The nanobody in this lecture covers a patch of S-adenosylmethionine decarboxylase proenzyme, from an Anaerolineae bacterium, where a helix lies beside a set of strands. All structures and effects here are model-based predictions, untested in the laboratory.

Target: MIFHHTQSIMGKHAIIDLSGCDSDIMRDRESILERLKQAAQIAKVTVVGHFEHYFSPEGYSAVLVLEESHLSIHTWPEYRYISLDLYSCNLETDFDAVEQFLAQEFKATTVESQLLKRKFSPTPVSAPVSLVQRLMGRRC

Starting nanobody: EVQLQASGGGLVQAGGSLRLSCAASRSISSFKTLGWYRQAPGKQRELVASILSNGSKYYPDSVKGRFAISRDNAENTVYLQMNSLKPEDTAVYYCNTRDSDYENFWGQGTQVTVSS

Computed backbone of the complex, before any changes:
């Protein structure tokens, strides 16, 4: 008898490329964090913290740590290009709404994206009740 | 798998209107994102309009206010109403659907030619 199921999906990971973005909006780097927080609200994910980096002369990167994992952005105004990724362990996260919102905010003319399923092959376990309670108490 | 059939293109004078239709072989209510794209010779394909399953719509500035995307779930059809057409709108127009796993399905294009 086989104990072991094949794989468990732990989360989904959207990889998003925005092209043809408005360079002036991208150069307004002080506004980008708030736009990302709005995207998180739309996705129904919860921001725990963030880190920003301002590149000289004009690029920007940020990572938002979420209860559901993360949202990141990297901008290249000189190429009118933005790369984003949103990883969420909440399988009900609205990835399409985030993509559309950020495309609108940056006026992208082309959007390319993939949605990856993040998986592992669990080892069969006879878990005590206390282990189940600990897992139930974690995020997601 | 879904088959998409775009129609409604043609030759029109500047300032005129056209309505494009995209008939789907199965229910469009199962797709998260429906859209229209266009490609002129020698140019990259560009997004013209998209609509999410929740009704939210996006248009780039080049067509905002002139183009309108809509859907009819009962007829399994996506529409693009194009008004105030300009010569620079001349292109092949493609409809697209995307499911919740981000699998994309494309229709054959329909030519729109706007004469000045």
């Amino acid at each position: 008898m086989i104990f072991h199921h094949t794989q468990s999906i732990m989360g989904k990971h959207a990889i998003i490329d925005l092209s043809g973005c408005d360079s002036d909006i991208m150069r307004d780097r002080e506004s980008i964090l708030e736009r990302l927080k709005q995207a998180a609200q739309i996705a129904k994910v919860t921001v725990v913290g963030h880190f920003e980096h301002y590149f000289s002369p004009e690029g920007y990167s940020a990572v938002l740590v979420l209860e559901e994992s993360h949202l990141s952005i990297h901008t290249w105004p000189e190429y009118r290009y933005i790369s984003l990724d949103l990883y969420s362990c909440n399988l009900e996260t609205d990835f399409d709404a985030v993509e559309q919102f950020l495309a609108q905010e940056f006026k992208a003319t082309t959007v390319e994206s993939q949605l990856l399923k993040r998986k592992f092959s669990p080892t069969p376990v006879s878990a005590p009740v206390s282990l189940v309670q600990r897992l139930m108490g974690r995020r997601c | 798998e879904v088959q998409l059939q775009a129609s409604g293109g043609g030759l029109v004078q500047a300032g005129g209107s056209l309505r494009l239709s995209c008939a789907a072989s199965r229910s469009i209510s199962s797709f998260k994102t429906l859209g229209w794209y266009r490609q002129a010779p020698g140019k990259q394909r560009e997004l013209v309009a998209s609509i999410l399953s929740n009704g939210s719509k996006y248009y780039p500035d080049s067509v905002k206010g002139r183009f309108a995307i809509s859907r009819d779930n009962a007829e399994n059809t996506v529409y693009l109403q194009m008004n105030s057409l300009k010569p620079e709108d001349t292109a092949v127009y493609y409809c697209n659907t995307r499911d919740s796993d981000y699998e994309n399905f494309w229709g054959q294009g329909t030519q729109v030619t706007v004469s000045s």

Numbering is sequential along each chain, with no antibody scheme. Each mutant is compared with the baseline, the best design so far, and mutations are always in the binder.

We begin with Tyr102Val in CDR3. The tyrosine lies against the target's Phe95, Asp96, Ser113, Gln114 and Leu115, and hydrogen-bonds to the Phe95 backbone. What would you expect valine to do to binding?

Result: it is predicted to weaken binding greatly, and no reliable pose emerges. Valine is probably too short to reach between helix and strand. We keep the starting design.

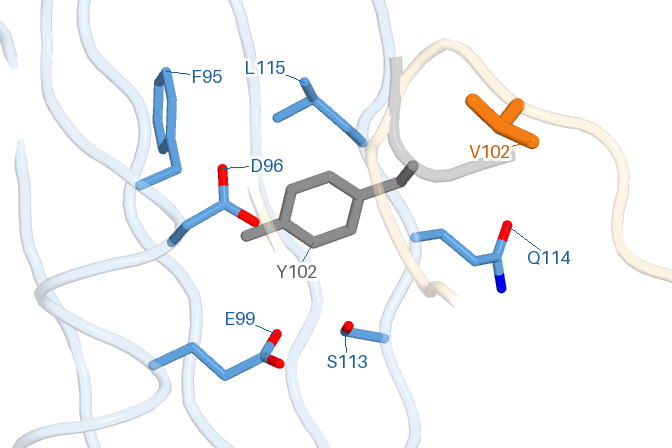
Tyr102Val, overlaid on the baseline pose near target Phe95, Asp96 and Leu115, with the old side chain gray, the new one orange and target residues blue. Throughout, dashed lines are the polar contacts of just the one model drawn; the description keeps to bonds found in a majority of the models.

Consider Ser56Pro + Tyr102Asn, which replaces that tyrosine along with a CDR2 serine whose backbone and side chain both hydrogen-bond to target Gln100. Would this mutant bind better or worse?

Result: far worse, by prediction, with no trustworthy placement. Proline lacks both a hydroxyl and a backbone NH, and asparagine has no ring. Either could be responsible.

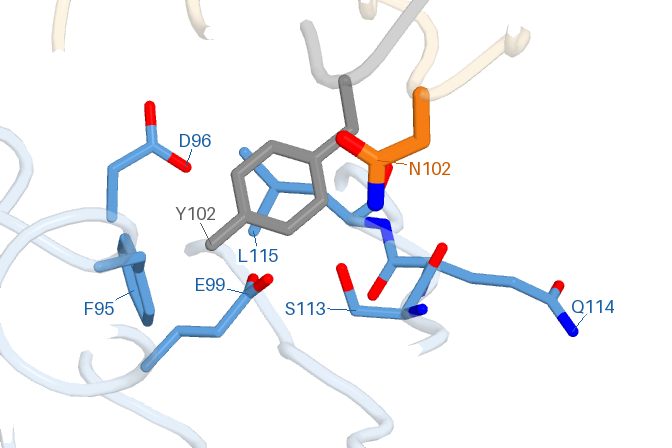
Tyr102Asn beside target Phe95, Asp96 and Leu115.

Ile51Pro + Tyr102Arg changes the same tyrosine and a CDR2 isoleucine that only grazes target Gln100. Weaker binding, or stronger?

Result: much weaker is the prediction, and the pose is uncertain. Arginine has length but may be a poor substitute for an aromatic ring, while proline may distort CDR2. We cannot separate the two.

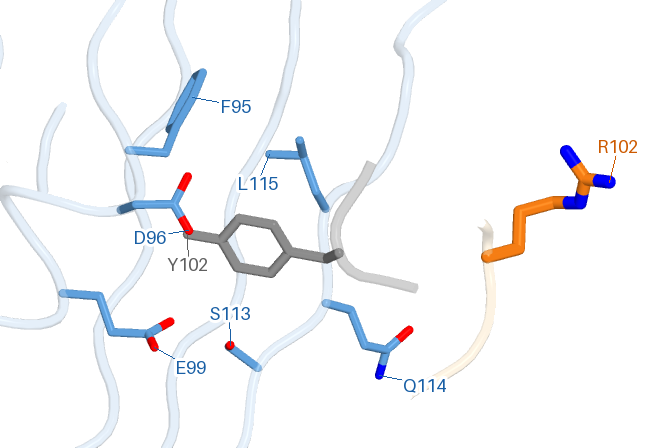
Tyr102Arg on the baseline pose, near target Phe95, Asp96 and Glu99.

What should Ser56Phe do, replacing only the serine that hydrogen-bonds to target Gln100?

Result: computed binding falls sharply, leaving no dependable pose. Phenylalanine loses the hydroxyl and probably crowds a place where CDR2 runs close to the helix.

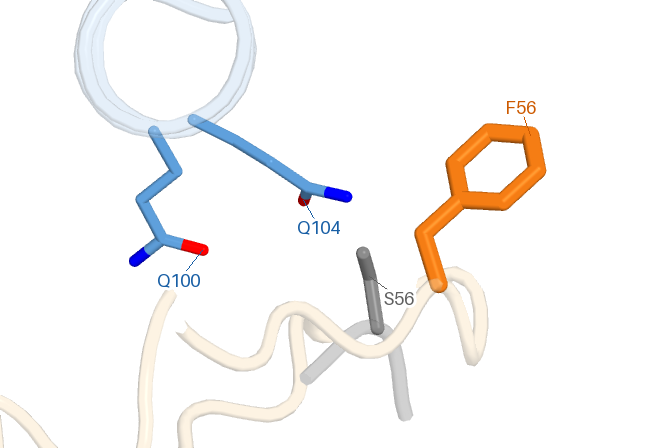
Ser56Phe with target Gln100 and Gln104.

Ser50Asp + Ser56Thr alters both CDR2 serines that hydrogen-bond to target Gln100. Does it do better or worse than the baseline?

Result: far worse in the model, which cannot place it with confidence. Aspartate brings negative charge toward an acidic helix, and threonine adds a methyl where room may be short. Either or both could matter.

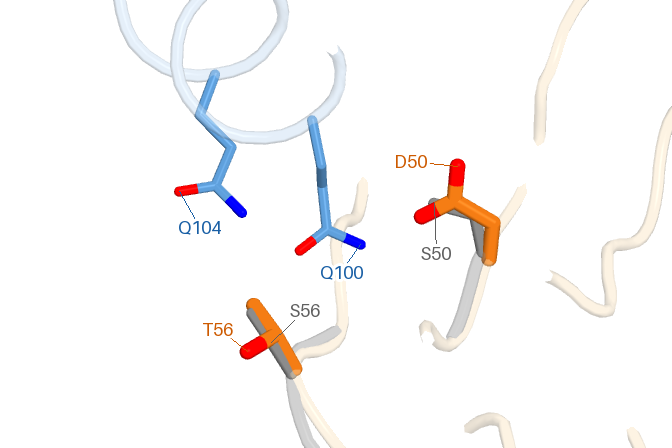
Ser50Asp + Ser56Thr on the baseline pose, beside target Gln100 and Gln104.

Take Ser100Ile. The binder's Ser100, in CDR3, only brushes target Leu115. Would isoleucine make binding weaker or stronger?

Result: predicted binding is much weaker, with no convincing pose. So faint a contact does not explain the loss; perhaps the branched side chain disturbs the shape of the loop.

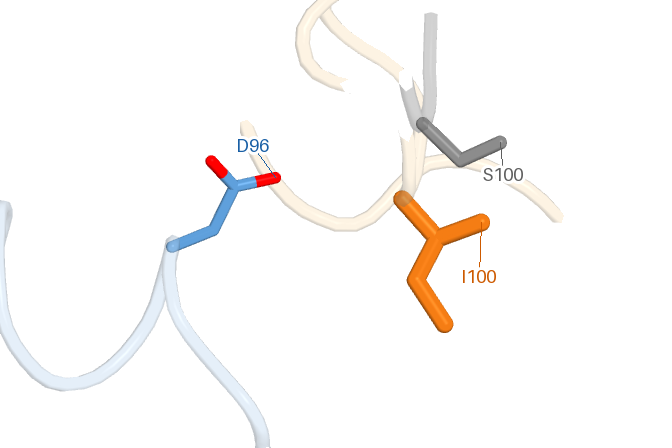
Ser100Ile with target Asp96.

In Arg98Ser, we replace a CDR3 arginine that forms salt bridges with target Asp96 and Glu99 and a hydrogen bond with Ser113. What effect would you expect?

Result: a large predicted loss, again without a reliable pose. Serine has neither the charge nor the reach, which suggests that pairing with these acids helps anchor the binder. The starting design remains the baseline.

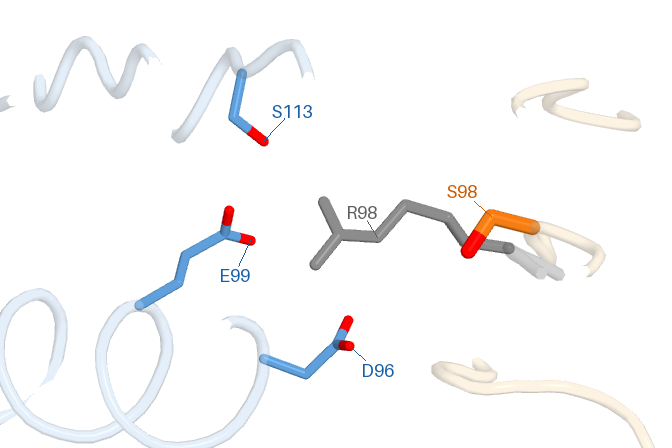
Arg98Ser on the baseline pose, near target Asp96, Glu99 and Ser113.

Tyr102Trp returns us to the tyrosine lying across target Phe95, Asp96 and Ser113 to Leu115. Better or worse?

Result: better, according to the model, and this becomes the baseline. Tryptophan gives up the hydrogen bond to the Phe95 backbone and makes one to Asp96. It keeps the old packing partners and also reaches Ala14, Ile16 and Glu99. Elsewhere, the binder's Asp61 now packs against target Lys107. The broader ring probably fills the partly hydrophobic space between helix and strands more completely, something valine, asparagine and arginine are ill shaped to do.

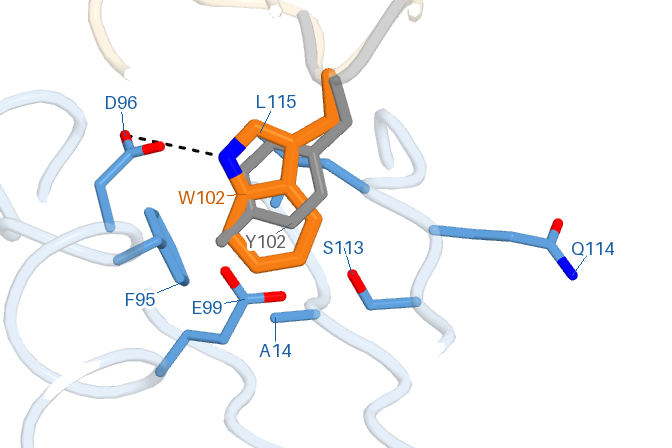
Tyr102Trp among target Ala14, Phe95, Asp96, Glu99 and Leu115.

Ile28Leu + Lys32Thr changes CDR1, where Ile28 has no lasting contact with the target and Lys32 rests against target Asp96. Is binding weaker or stronger?

Result: stronger by prediction, so both mutations are carried forward. Thr32 hydrogen-bonds to Asp96, while Leu28 still makes no steady contact. A short, well-placed hydroxyl may serve better than a flexible lysine that formed no salt bridge, although an indirect effect of Leu28 cannot be excluded.

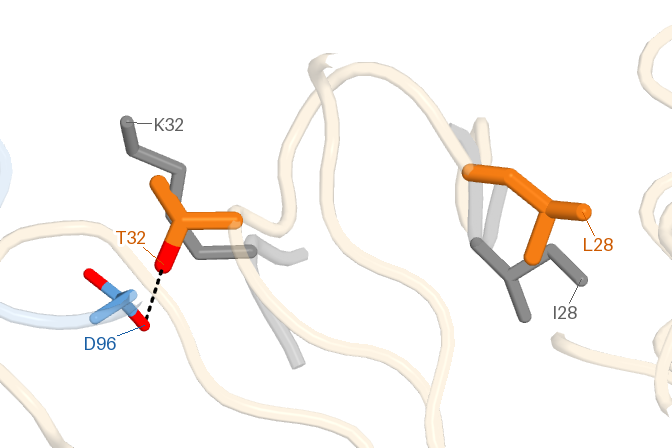
Ile28Leu + Lys32Thr, with target Asp96.

Now Thr33Leu + Leu52Ile. Thr33 in CDR1 hydrogen-bonds to target Asp96, and Leu52 in CDR2 sits against Asp96, Ala97 and Gln100. What happens to binding?

Result: it is predicted to strengthen, and both mutations join the baseline. Leu33 loses the hydrogen bond and only skims Asp96 and Glu99, while Ile52 keeps the same partners. The contacts do not explain the gain, and neither mutation can be credited alone.

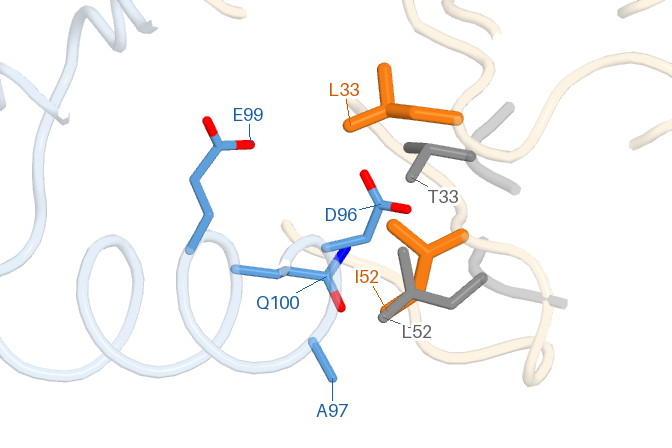
Thr33Leu + Leu52Ile beside target Asp96, Ala97, Glu99 and Gln100.

Ser50Thr + Arg98Glu changes a serine bonded to target Gln100 and the arginine paired with Asp96 and Glu99. Would it bind better or worse?

Result: far worse in the prediction, and in a different pose. Glu98 now forms a salt bridge with target Lys37, and Thr50 packs against and hydrogen-bonds to target Gln38. The reversed charge is probably repelled by the acids at the original site. New contacts, notice, need not mean a better design.

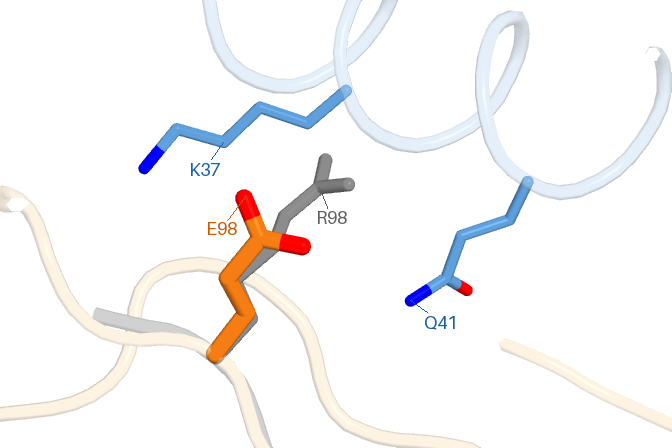
Arg98Glu near target Lys37 and Gln41, with the baseline binder overlaid on the mutant's pose.

Consider Leu33Tyr + Tyr58Phe. Leu33 lightly touches target Asp96 and Glu99. Tyr58, in CDR2, lies on target Gln100, Ala103 and Gln104 and hydrogen-bonds to the Ala108 backbone. Weaker or stronger?

Result: weaker, the model says, so neither is kept. Tyr33 touches the same acids just as lightly, and Phe58 retains the packing but loses the hydrogen bond. The missing hydroxyl is the likelier cause, though this pair does not isolate it.

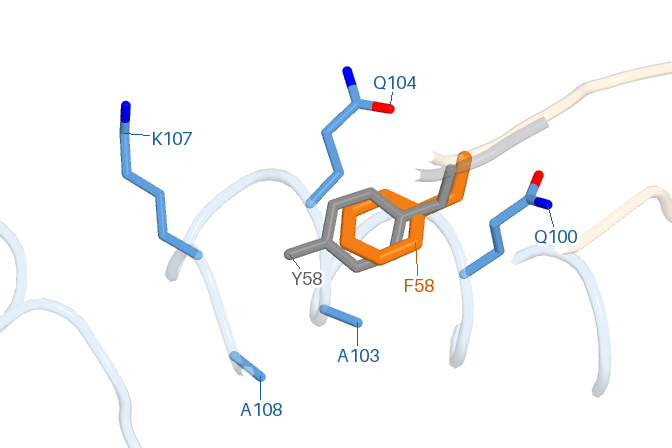
Tyr58Phe with target Gln100, Ala103, Gln104, Lys107 and Ala108.

What would Ser50Thr do by itself to a binder whose Ser50 hydrogen-bonds to target Gln100?

Result: probably nothing; predicted binding is about the same, and the baseline keeps serine. Threonine preserves the hydrogen bond, and its methyl seems to be tolerated. This points to Arg98Glu as the cause of the earlier displaced pose.

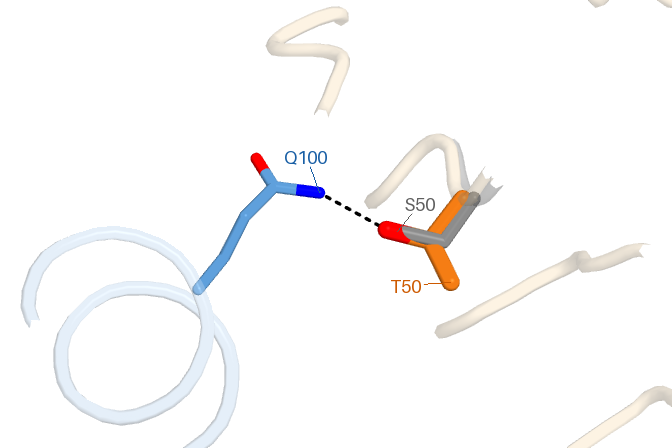
Ser50Thr beside target Gln100.

Arg98Ile + Trp102Lys replaces the arginine that bridges target Asp96 and Glu99 and the tryptophan that spans helix and strands. Better or worse than the baseline?

Result: far worse by computation, with no credible pose. Isoleucine cannot form salt bridges, and lysine lacks the broad ring. Its positive charge apparently does not make up for those losses, whose shares we cannot tell apart.

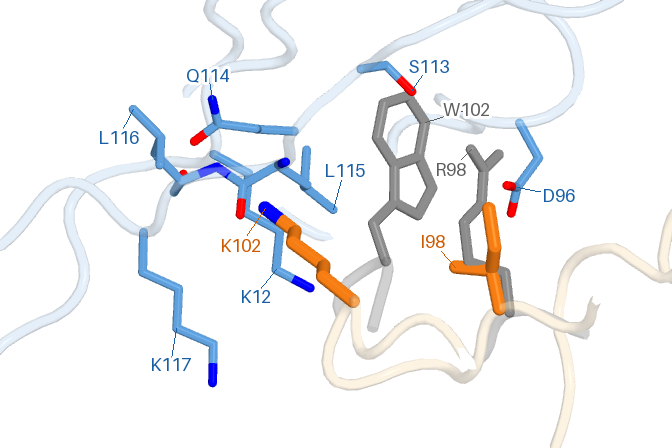
Arg98Ile + Trp102Lys on the baseline pose, near target Lys12, Asp96, Ser113, Leu115 and Lys117.

Ile52Arg puts a positive charge where isoleucine rests on target Asp96, Ala97 and Gln100. Would binding be weaker or stronger?

Result: much weaker is the prediction, and isoleucine stays. Arg52 does form salt bridges with Asp96 and Glu99, and hydrogen-bonds to Gln100 and the Asp96 backbone. But it no longer packs on Ala97, Thr32 loses its hydrogen bond to Asp96, and Ser50 and the Ser56 backbone lose theirs to Gln100. The long side chain seems to gain its contacts by displacing its neighbors.

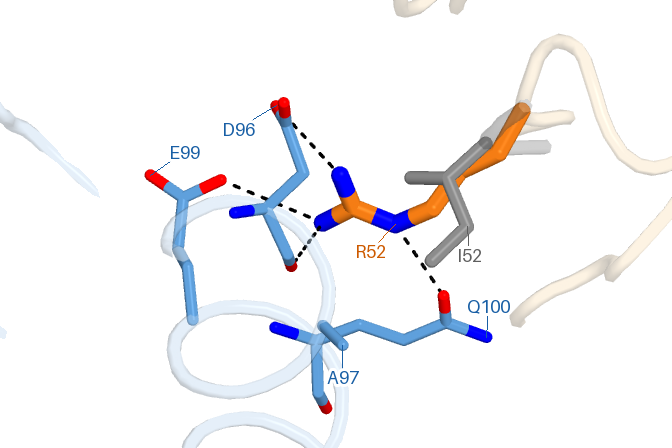
Ile52Arg with target Asp96, Ala97, Glu99 and Gln100.

The best design overall carries Ile28Leu + Lys32Thr + Thr33Leu + Leu52Ile + Tyr102Trp. It is predicted to bind far better than the start, with a confidently modelled interface.

Final nanobody: EVQLQASGGGLVQAGGSLRLSCAASRSLSSFTLLGWYRQAPGKQRELVASIISNGSKYYPDSVKGRFAISRDNAENTVYLQMNSLKPEDTAVYYCNTRDSDWENFWGQGTQVTVSS

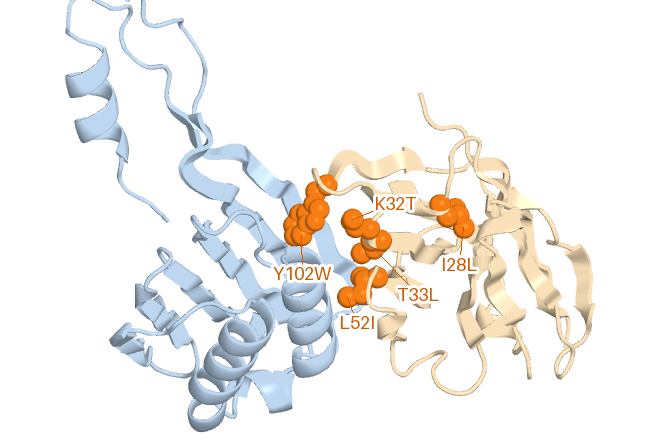
The final complex, with the target pale blue, the binder pale orange and side chains that differ from the start as orange spheres.

So what does this target want? The predictions favor two anchors in CDR3: a large aromatic at 102, best of all tryptophan, between the target's helix and strands, and arginine at 98 facing target Asp96 and Glu99. Along the helix they favor a compact hydrophobic residue at binder position 52 and small hydroxyl side chains, serine or threonine at 50 and serine at 56, near target Gln100. Threonine at 32 and tyrosine at 58 also appear to suit, though each was only tested in a pair.

Around this core, the model has binder Asp61 and Asp101 pairing with target Lys107 and Lys117, and framework residues Tyr37, Arg45 and Leu47 hydrogen-bonding to target Val111, Thr110 and Thr109; none of these was varied. The predictions argue against losing the ring at 102, removing or reversing the charge at 98, adding bulk at binder positions 56 or 100, and forcing a long charged side chain into 52, where new salt bridges come at the expense of existing hydrogen bonds.